Researcher: The target is a DUF4286 family protein from Alphaproteobacteria, and the site is a mostly helical surface rich in charged side chains. The binder is an antibody Fv.

Target sequence: MKYARVINIELKSSQDLEIFYKKWEKWLPENMPKAVSRTLVRTSPNSTLMMAVYESEEIAESAREVVQKFFDLASEHMHDVVELHGEVMLD

Starting Fv: VH: QVQLVQSGAEVKKPGSSVKVSCKASGGTFEDYAINWVRQAPGQGLEWMGGIRVIRGTANYAQKFQGRVTITADKSTSTAYMELSSLRSEDTAVYYCARGEEEDLFYPRGLAVWGQGTTVTVSS VL: QSVLTQPPSASGTPGQRVTISCSGSSSDMDDLDLNWYQQLPGTAPKLLIYDDNKRPSGVPDRFSGSKSGTSASLAISGLQSEDEADYYCAAFDIFTDISVFGGGIKLTVL

Modelled complex:
Amino acid sequence: MKYARVINIELKSSQDLEIFYKKWEKWLPENMPKAVSRTLVRTSPNSTLMMAVYESEEIAESAREVVQKFFDLASEHMHDVVELHGEVMLD
Amino acid sequence: QVQLVQSGAEVKKPGSSVKVSCKASGGTFEDYAINWVRQAPGQGLEWMGGIRVIRGTANYAQKFQGRVTITADKSTSTAYMELSSLRSEDTAVYYCARGEEEDLFYPRGLAVWGQGTTVTVSS
Amino acid sequence: QSVLTQPPSASGTPGQRVTISCSGSSSDMDDLDLNWYQQLPGTAPKLLIYDDNKRPSGVPDRFSGSKSGTSASLAISGLQSEDEADYYCAAFDIFTDISVFGGGIKLTVL
Repeated sequence: MKYARVINIELKSSQDLEIFYKKWEKWLPENMPKAVSRTLVRTSPNSTLMMAVYESEEIAESAREVVQKFFDLASEHMHDVVELHGEVMLD
Repeated sequence: QVQLVQSGAEVKKPGSSVKVSCKASGGTFEDYAINWVRQAPGQGLEWMGGIRVIRGTANYAQKFQGRVTITADKSTSTAYMELSSLRSEDTAVYYCARGEEEDLFYPRGLAVWGQGTTVTVSS
Repeated sequence: QSVLTQPPSASGTPGQRVTISCSGSSSDMDDLDLNWYQQLPGTAPKLLIYDDNKRPSGVPDRFSGSKSGTSASLAISGLQSEDEADYYCAAFDIFTDISVFGGGIKLTVL
């Protein structure tokens, strides 16, 4: 069953968002497990929504651990994080 | 349109300190990192350090750690580099530099350079 | 701290394509942003390439940059006499805010 993770991230400023994105762009190819889809949306000048769909809940859980490492590296830019996850019901 | 103007040339004795200023005009100061790069006569470019002005966060090349202090004053749009315990090998042209005015503030290449400040260390 | 190594000199003739290299001390430069600078005698450096392969406005497209593995390259096509200068690679680590310059390479146009 495909499994999604949805993360809303508030950055400290729009500049922090730009730096956060560039760090993510470098981190992603070398560190993240393969996703069925991955989308990063800028929802405000200092807010993003990250949505990823994985082939299984097991893969999604391993991705959570890698993303947490990234958040630790980028924590100086971040204000708040809200995470949701669940089975994909329609795609 | 953005310009960086540095303080004038300095002659210093070994063991003293020098503080070079870098005043920004024609742009937004706090949105940009200011970097300091030096060049000894006949030598290459050497990055000393930089400061992210909005947070006052400075980072330094290992070679200069403990001798260099980089600061910024948002109210005057001026960055400073202070190098202490000067030696003859610190004789160089010191540049400040930053990214382009139209870029969103993030670490792009150094497109805007000050005119350079010659510091001569001699007894 | 990273170390960037460049050969001390290179040469070419007008109209040729010249490739200038820059090598890192680590096996992986993927975490680094590579920039290239041109310095004419008695002047401040000029940015030619940023973010590995992007050109600022006003830099001709005969200058191109690339990065792969432990090395980066600046290619200059259609070499002109005014391209005779010193060229520096520089690396920036966005995770640490640390930069480093290569030793520079003197390009002679024969």

Modeller: The structures here are computed, so every effect on binding is a prediction rather than a measurement. Numbering is sequential along each chain. Antibody residues are marked HC or LC, for heavy or light chain, and unmarked ones belong to the target.

Researcher: What happens with HC R55K/HC Y106R/LC I94N?

Modeller: HC Arg55 in CDR-H2 lies against Lys12 and pairs with Asp16. HC Tyr106 in CDR-H3 covers Glu18, Ile19 and Lys22, while LC Ile94 in CDR-L3 nestles among Ile19, Lys22, Lys23 and Lys26. Predicted binding is greatly reduced, with no reliable placement of the antibody. Making two packing residues more polar may undermine the contact around Ile19.

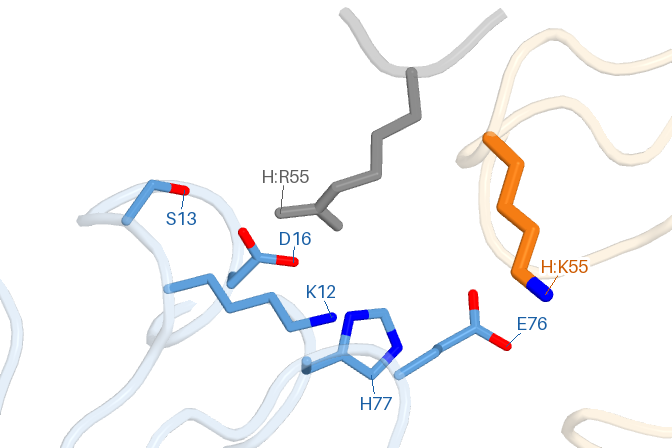
HC R55K near Lys12, Asp16 and Glu76, with the old side chain gray, the new one orange and target residues blue. Each close-up shows one of several predicted models, with close polar atoms joined by dashes; the text counts only contacts that most of the models share.

Researcher: And HC I54S/LC I94D?

Modeller: HC Ile54 in CDR-H2 only grazes Gln15, and LC Ile94 sits against Ile19 and the lysines. This is a much poorer predicted binder, and its position is uncertain. Aspartate might seem suited to lysines, but isoleucine probably uses their hydrocarbon stems, which a short, charged group covers poorly.

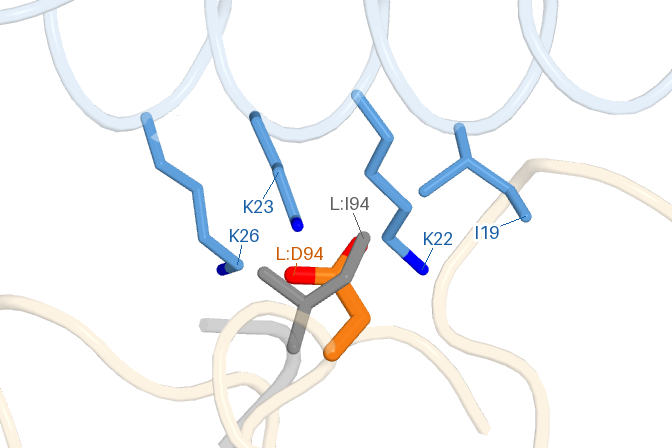
LC I94D, superimposed beside Ile19, Lys22, Lys23 and Lys26.

Researcher: What about HC I54L/HC P107G?

Modeller: HC Ile54 brushes Gln15, as HC Pro107 in CDR-H3 does Ile19 and Lys22. Predicted binding is improved, and this becomes the parent, the design that further mutations build on. HC Leu54 now rests against Gln15, while HC Gly107 makes no lasting contact. Leucine's branch, farther from the backbone, may fit better, or glycine may relax the loop.

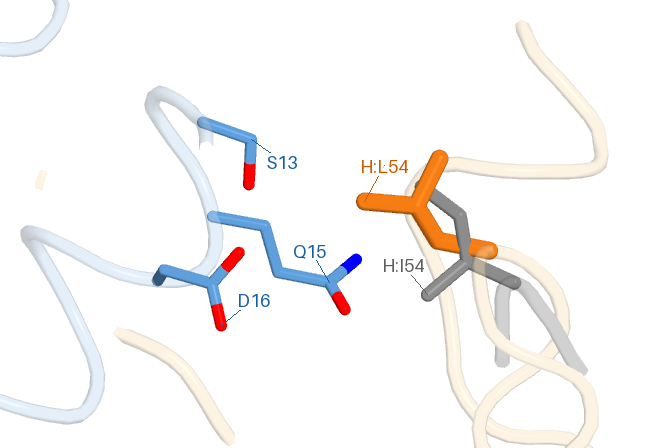
HC I54L beside Ser13, Gln15 and Asp16.

Researcher: How does HC D103E/LC L32F/LC I94N fare?

Modeller: HC Asp103 in CDR-H3 has no stable contact, LC Leu32 in CDR-L1 makes a backbone hydrogen bond to Lys26, and LC Ile94 meets Ile19, Lys22 and Lys23. The variant is predicted to bind far more weakly and lacks a dependable pose. Lost nonpolar contact or crowding by the new ring could be responsible.

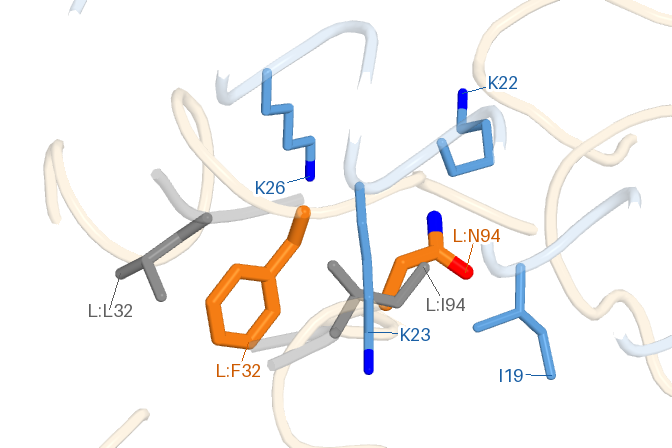
LC I94N/LC L32F near Ile19, Lys22, Lys23 and Lys26.

Researcher: And HC F105Y/LC F95K?

Modeller: HC Phe105 in CDR-H3 leans on Tyr21, and LC Phe95 in CDR-L3 on Lys23 and Lys26. Predicted binding is sharply reduced, leaving no clear arrangement. Placing a lysine against two others probably causes repulsion, though tyrosine's added hydroxyl may also matter.

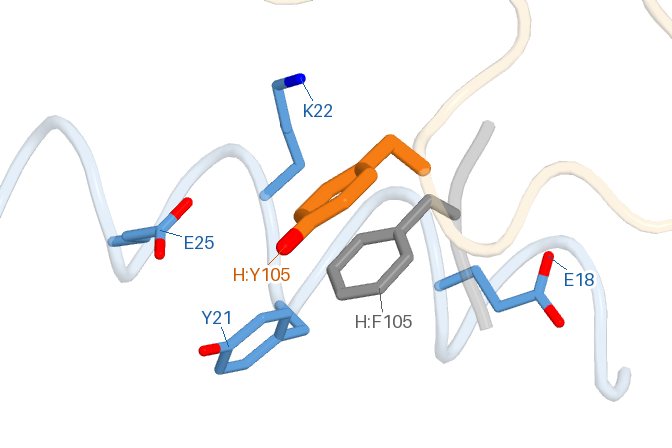
HC F105Y, superimposed beside Glu18, Tyr21 and Lys22.

Researcher: What does HC R52F/LC F95E do?

Modeller: HC Arg52 in CDR-H2 lies along Ile19, and LC Phe95 covers Lys23 and Lys26. The result is a far poorer predicted binder, without a trustworthy pose. Both charges at LC position 95 accompany large losses, suggesting that the ring's packing matters, although neither is tested alone.

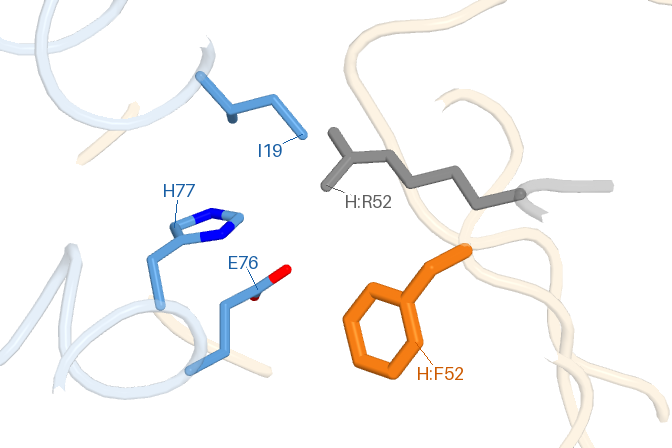
HC R52F near Ile19, Glu76 and His77.

Researcher: What about HC L104P/LC D33A?

Modeller: HC Leu104 in CDR-H3 skims Glu18, while LC Asp33 in CDR-L1 forms salt bridges with Lys22 and Lys26. Predicted binding is greatly reduced, and the new contacts are uncertain. Alanine cannot keep those bridges, and proline may distort the heavy-chain loop.

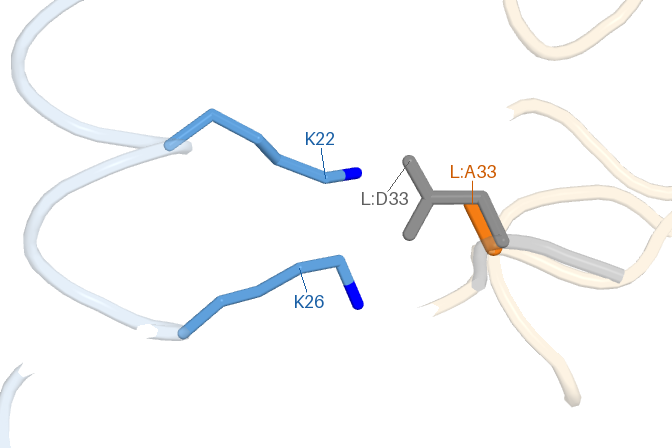
LC D33A, superimposed beside Lys22 and Lys26.

Researcher: And HC R52V/LC D51W/LC I94D?

Modeller: HC Arg52 touches Ile19, LC Asp51 in CDR-L2 pairs with Lys22, and LC Ile94 contacts both plus Lys23. This Fv is predicted to bind much more weakly, with no settled orientation. It plausibly sacrifices packing and a salt bridge together.

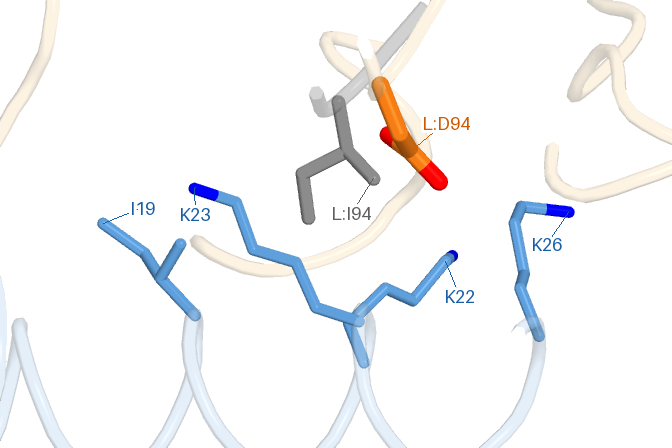
LC I94D, overlaid near Ile19, Lys22, Lys23 and Lys26.

Researcher: How about HC E30S/HC E102S/LC L32Y?

Modeller: HC Glu30 in CDR-H1 just reaches Gln15, HC Glu102 in CDR-H3 has no regular partner, and LC Leu32 has its backbone bond to Lys26. Predicted binding is much reduced, and no convincing complex emerges. Tyrosine may crowd CDR-L1, and removing two acids may lessen attraction to the target's lysines.

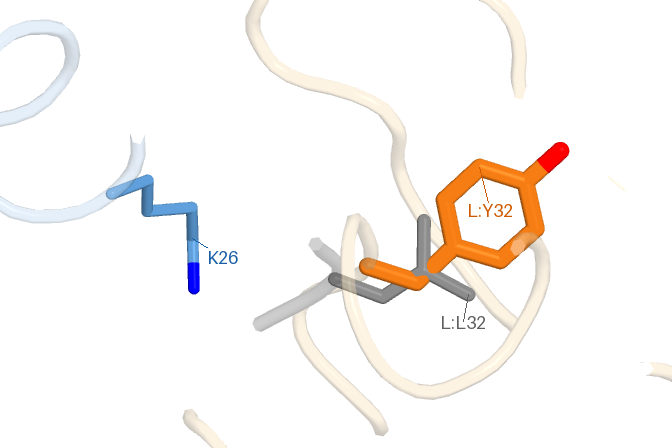
LC L32Y beside Lys26.

Researcher: What comes of LC D30R/LC I94T?

Modeller: LC Asp30 in CDR-L1 makes a backbone hydrogen bond to Lys26 but sits near the target's similarly charged Glu30. LC Ile94 meets Ile19, Lys22 and Lys23. The trial gives a much poorer predicted binder that cannot be placed confidently. Any relief near Glu30 may be outweighed by arginine repelling Lys26, or by threonine's smaller nonpolar surface.

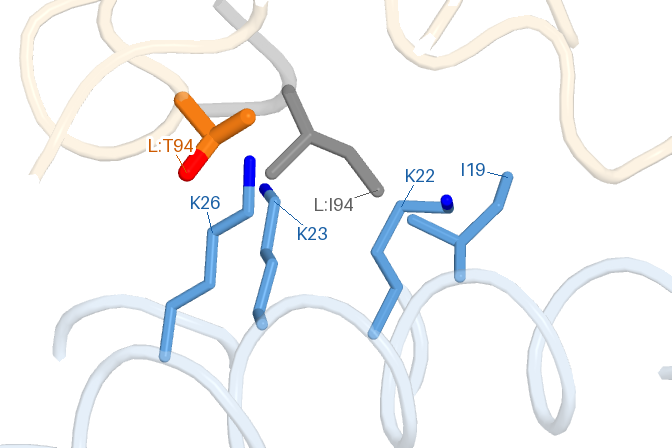
LC I94T among Ile19, Lys22, Lys23 and Lys26.

Researcher: And HC L54S/HC Y106R?

Modeller: HC Leu54 rests on Gln15, and HC Tyr106 on Ile19. Predicted binding is strongly reduced, with the pose unresolved. Serine is probably too small to replace leucine, and arginine may be a poor neighbor for nonpolar Ile19.

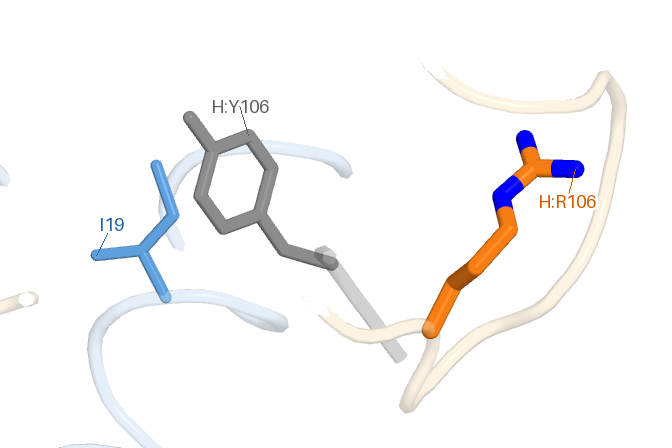
HC Y106R beside Ile19.

Researcher: What about HC L104E/LC D97E?

Modeller: HC Leu104 only skims Glu18, and LC Asp97 in CDR-L3 has no consistent contact. This is a better predicted binder and becomes the parent. HC Glu104 finds no stable partner, LC Glu97 approaches the like-charged Glu76, and LC Asp33 loses its bridge to Lys22. These contacts do not explain the gain.

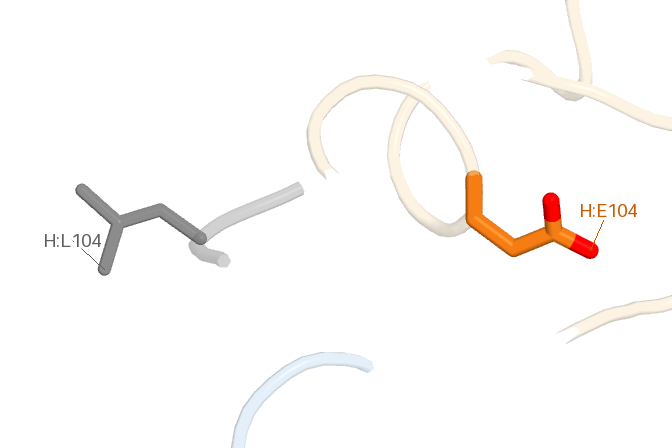
HC L104E in superimposed designs, with no target residue near enough to draw.

Researcher: How does HC R55K/LC D31E compare?

Modeller: HC Arg55 lies against Lys12 and pairs with Asp16, while LC Asp31 in CDR-L1 is near the target's Glu30. Predicted binding is essentially unchanged, so the parent stays. HC Lys55 pairs with Glu76 instead, close to the positive Lys12, and LC Glu31 brushes Lys26. Some heavy-chain contacts with Gln15 and Ile19 disappear, perhaps offsetting eased repulsion at Glu30.

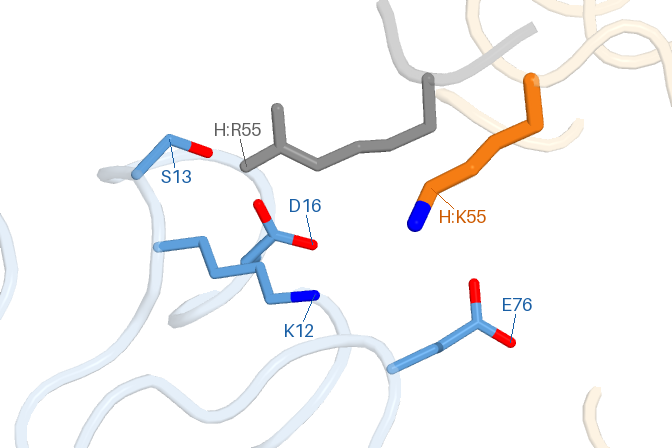
HC R55K near Lys12, Asp16 and Glu76.

Researcher: And HC R52E/HC T57L/LC I94F?

Modeller: In this parent HC Arg52 touches Ile19 and bridges to Glu76, which HC Thr57 in CDR-H2 grazes. LC Ile94 still meets Ile19, Lys22 and Lys23. The variant is predicted to bind far more weakly, with no reliable geometry. The reversed charge likely repels Glu76, and phenylalanine, though nonpolar, may be too bulky to replace isoleucine.

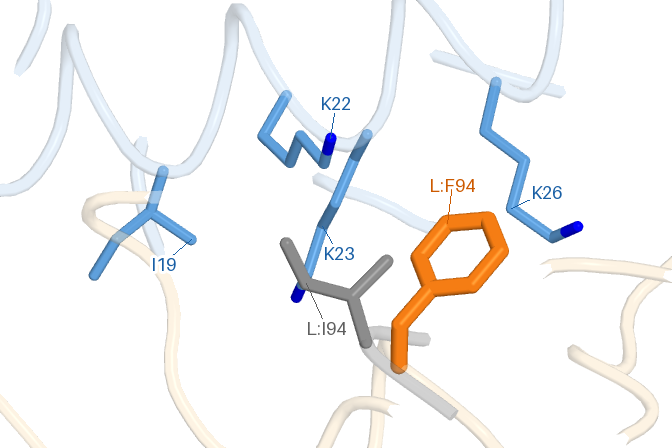
LC I94F among Ile19, Lys22, Lys23 and Lys26.

Researcher: What happens with HC L54I/LC L32F?

Modeller: HC Leu54 sits against Gln15, and LC Leu32 makes its backbone bond to Lys26. Predicted binding is greatly reduced. Each replacement scarcely reaches its partner. HC Glu30 loses a backbone bond to Gln15, HC Arg52 leaves Ile19, LC Phe95 leaves Lys26, and the charge of HC Arg55 nears Lys12. Altered side-chain shapes seem to loosen both chains' fit, though the two effects cannot be separated.

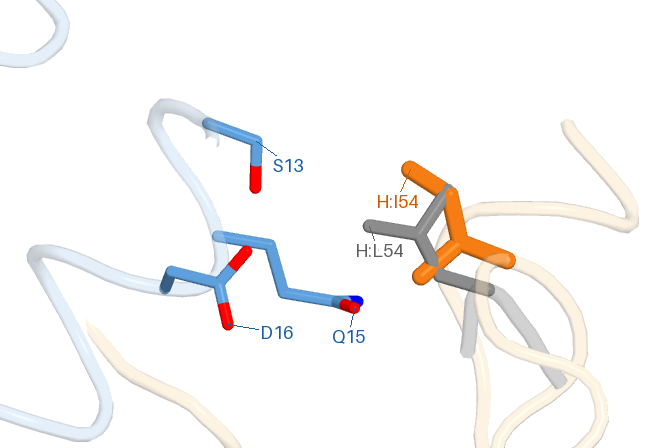
HC L54I beside Ser13, Gln15 and Asp16.

Researcher: What about HC R52E/HC Y106Q/LC D33R?

Modeller: HC Arg52 engages Ile19 and Glu76, HC Tyr106 now only brushes Lys22, and LC Asp33 pairs with Lys26. A far poorer predicted binder results, with its placement in doubt. Two salt bridges probably turn into repulsions.

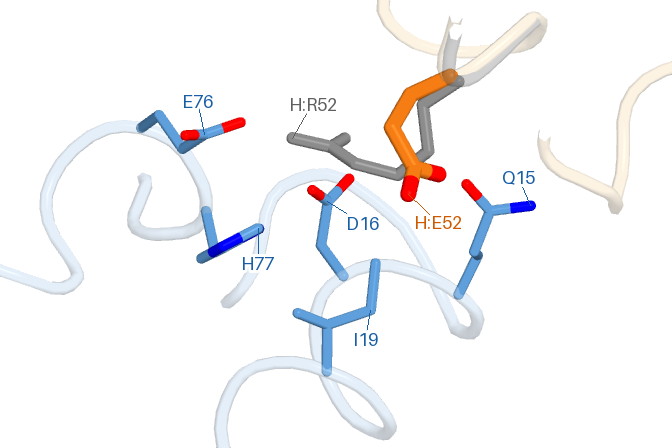
HC R52E, superimposed near Ile19, Glu76 and His77.

Researcher: And HC Y106F/LC I94D?

Modeller: HC Tyr106 lightly touches Lys22, and LC Ile94 fits against Ile19, Lys22 and Lys23. Predicted binding is steeply reduced, with no well-defined complex. Removing a hydroxyl is the milder mutation, so suspicion falls on the aspartate, as in earlier trials.

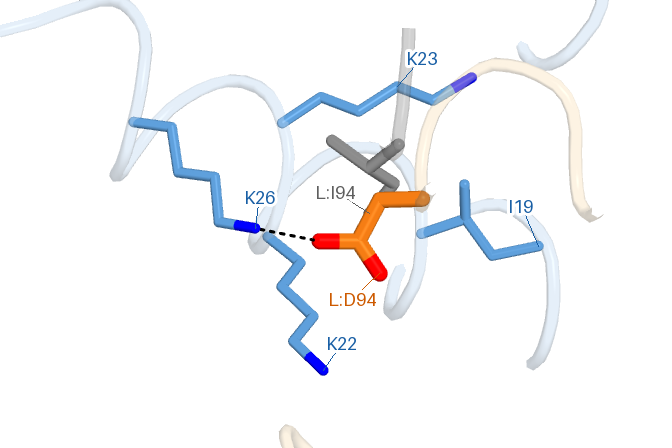
LC I94D beside Ile19, Lys22, Lys23 and Lys26.

Researcher: How does HC A58T/HC E104L/LC D33E fare?

Modeller: Neither HC Ala58 in CDR-H2 nor HC Glu104 holds a contact, while LC Asp33 bridges to Lys26. This variant is predicted to bind more tightly and becomes the parent. The restored HC Leu104 lies against Gln15 and Ile19, HC Phe105 gains Lys23, and HC Arg55 gains a bridge to Glu76 while nearing the charge of Lys12. HC Thr58 and LC Glu33 have no steady partners, and LC Leu32 loses its bond to Lys26. Like-charge encounters also disappear, between LC Asp30 and Glu30 and between framework LC Lys67 and Lys26. Better packing and less light-chain repulsion may explain the gain, but the same leucine made little contact earlier, so its role seems to depend on context.

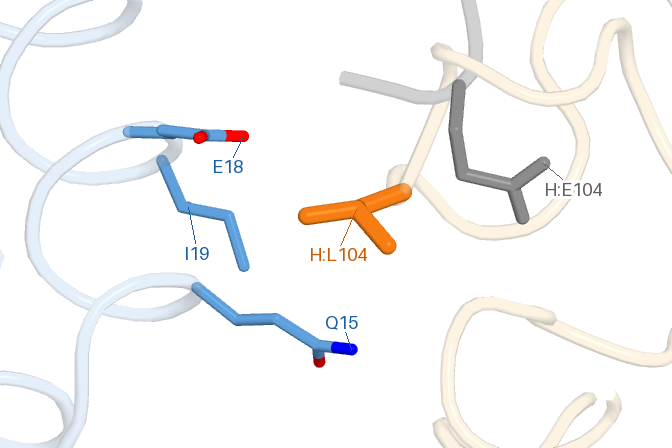
HC E104L beside Gln15, Glu18 and Ile19.

Researcher: Which design is best overall?

Modeller: That one, carrying HC I54L/HC A58T/HC P107G/LC D33E/LC D97E. It is a far better predicted binder than the start, with moderate confidence in its modeled interface.

Final Fv: VH: QVQLVQSGAEVKKPGSSVKVSCKASGGTFEDYAINWVRQAPGQGLEWMGGIRVLRGTTNYAQKFQGRVTITADKSTSTAYMELSSLRSEDTAVYYCARGEEEDLFYGRGLAVWGQGTTVTVSS VL: QSVLTQPPSASGTPGQRVTISCSGSSSDMDDLELNWYQQLPGTAPKLLIYDDNKRPSGVPDRFSGSKSGTSASLAISGLQSEDEADYYCAAFDIFTEISVFGGGIKLTVL

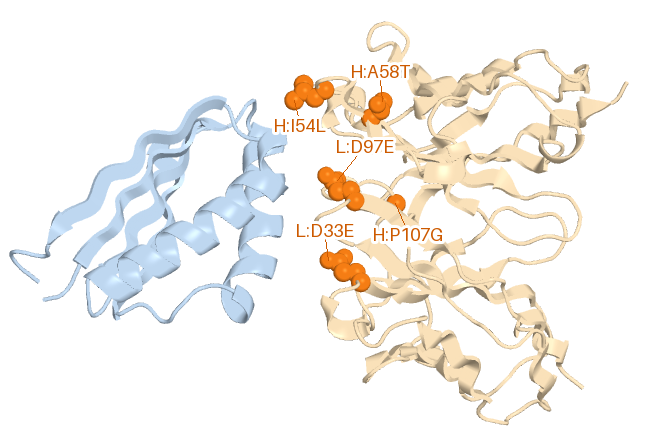
The whole final complex, with the target pale blue, the binder pale orange and side chains that differ from the start as orange spheres.

Researcher: What does this target want from a binder?

Modeller: The predictions favor nonpolar packing along the helical face, bordered by complementary charges. Leucines at HC positions 54 and 104 cover Gln15, with the latter joining HC Phe105 on Ile19. LC Ile94 lies against Lys22, Lys23 and Lys26, and the ring of LC Phe95 reaches Lys23, Lys26, Trp27 and Leu73. Around them, positive HC Arg52 and HC Arg55 pair with Glu76, the latter also with Asp16, and negative LC Glu97 pairs with Lys23.

The predictions disfavor polar or aromatic replacements for LC Ile94, charges in place of LC Phe95, rings in place of LC Leu32, and loss of HC Arg52. Because every trial combines mutations, these preferences are inferences. The most consistent is to keep a compact, branched hydrocarbon against the lysine stems, even where their charged tips seem to invite an acid.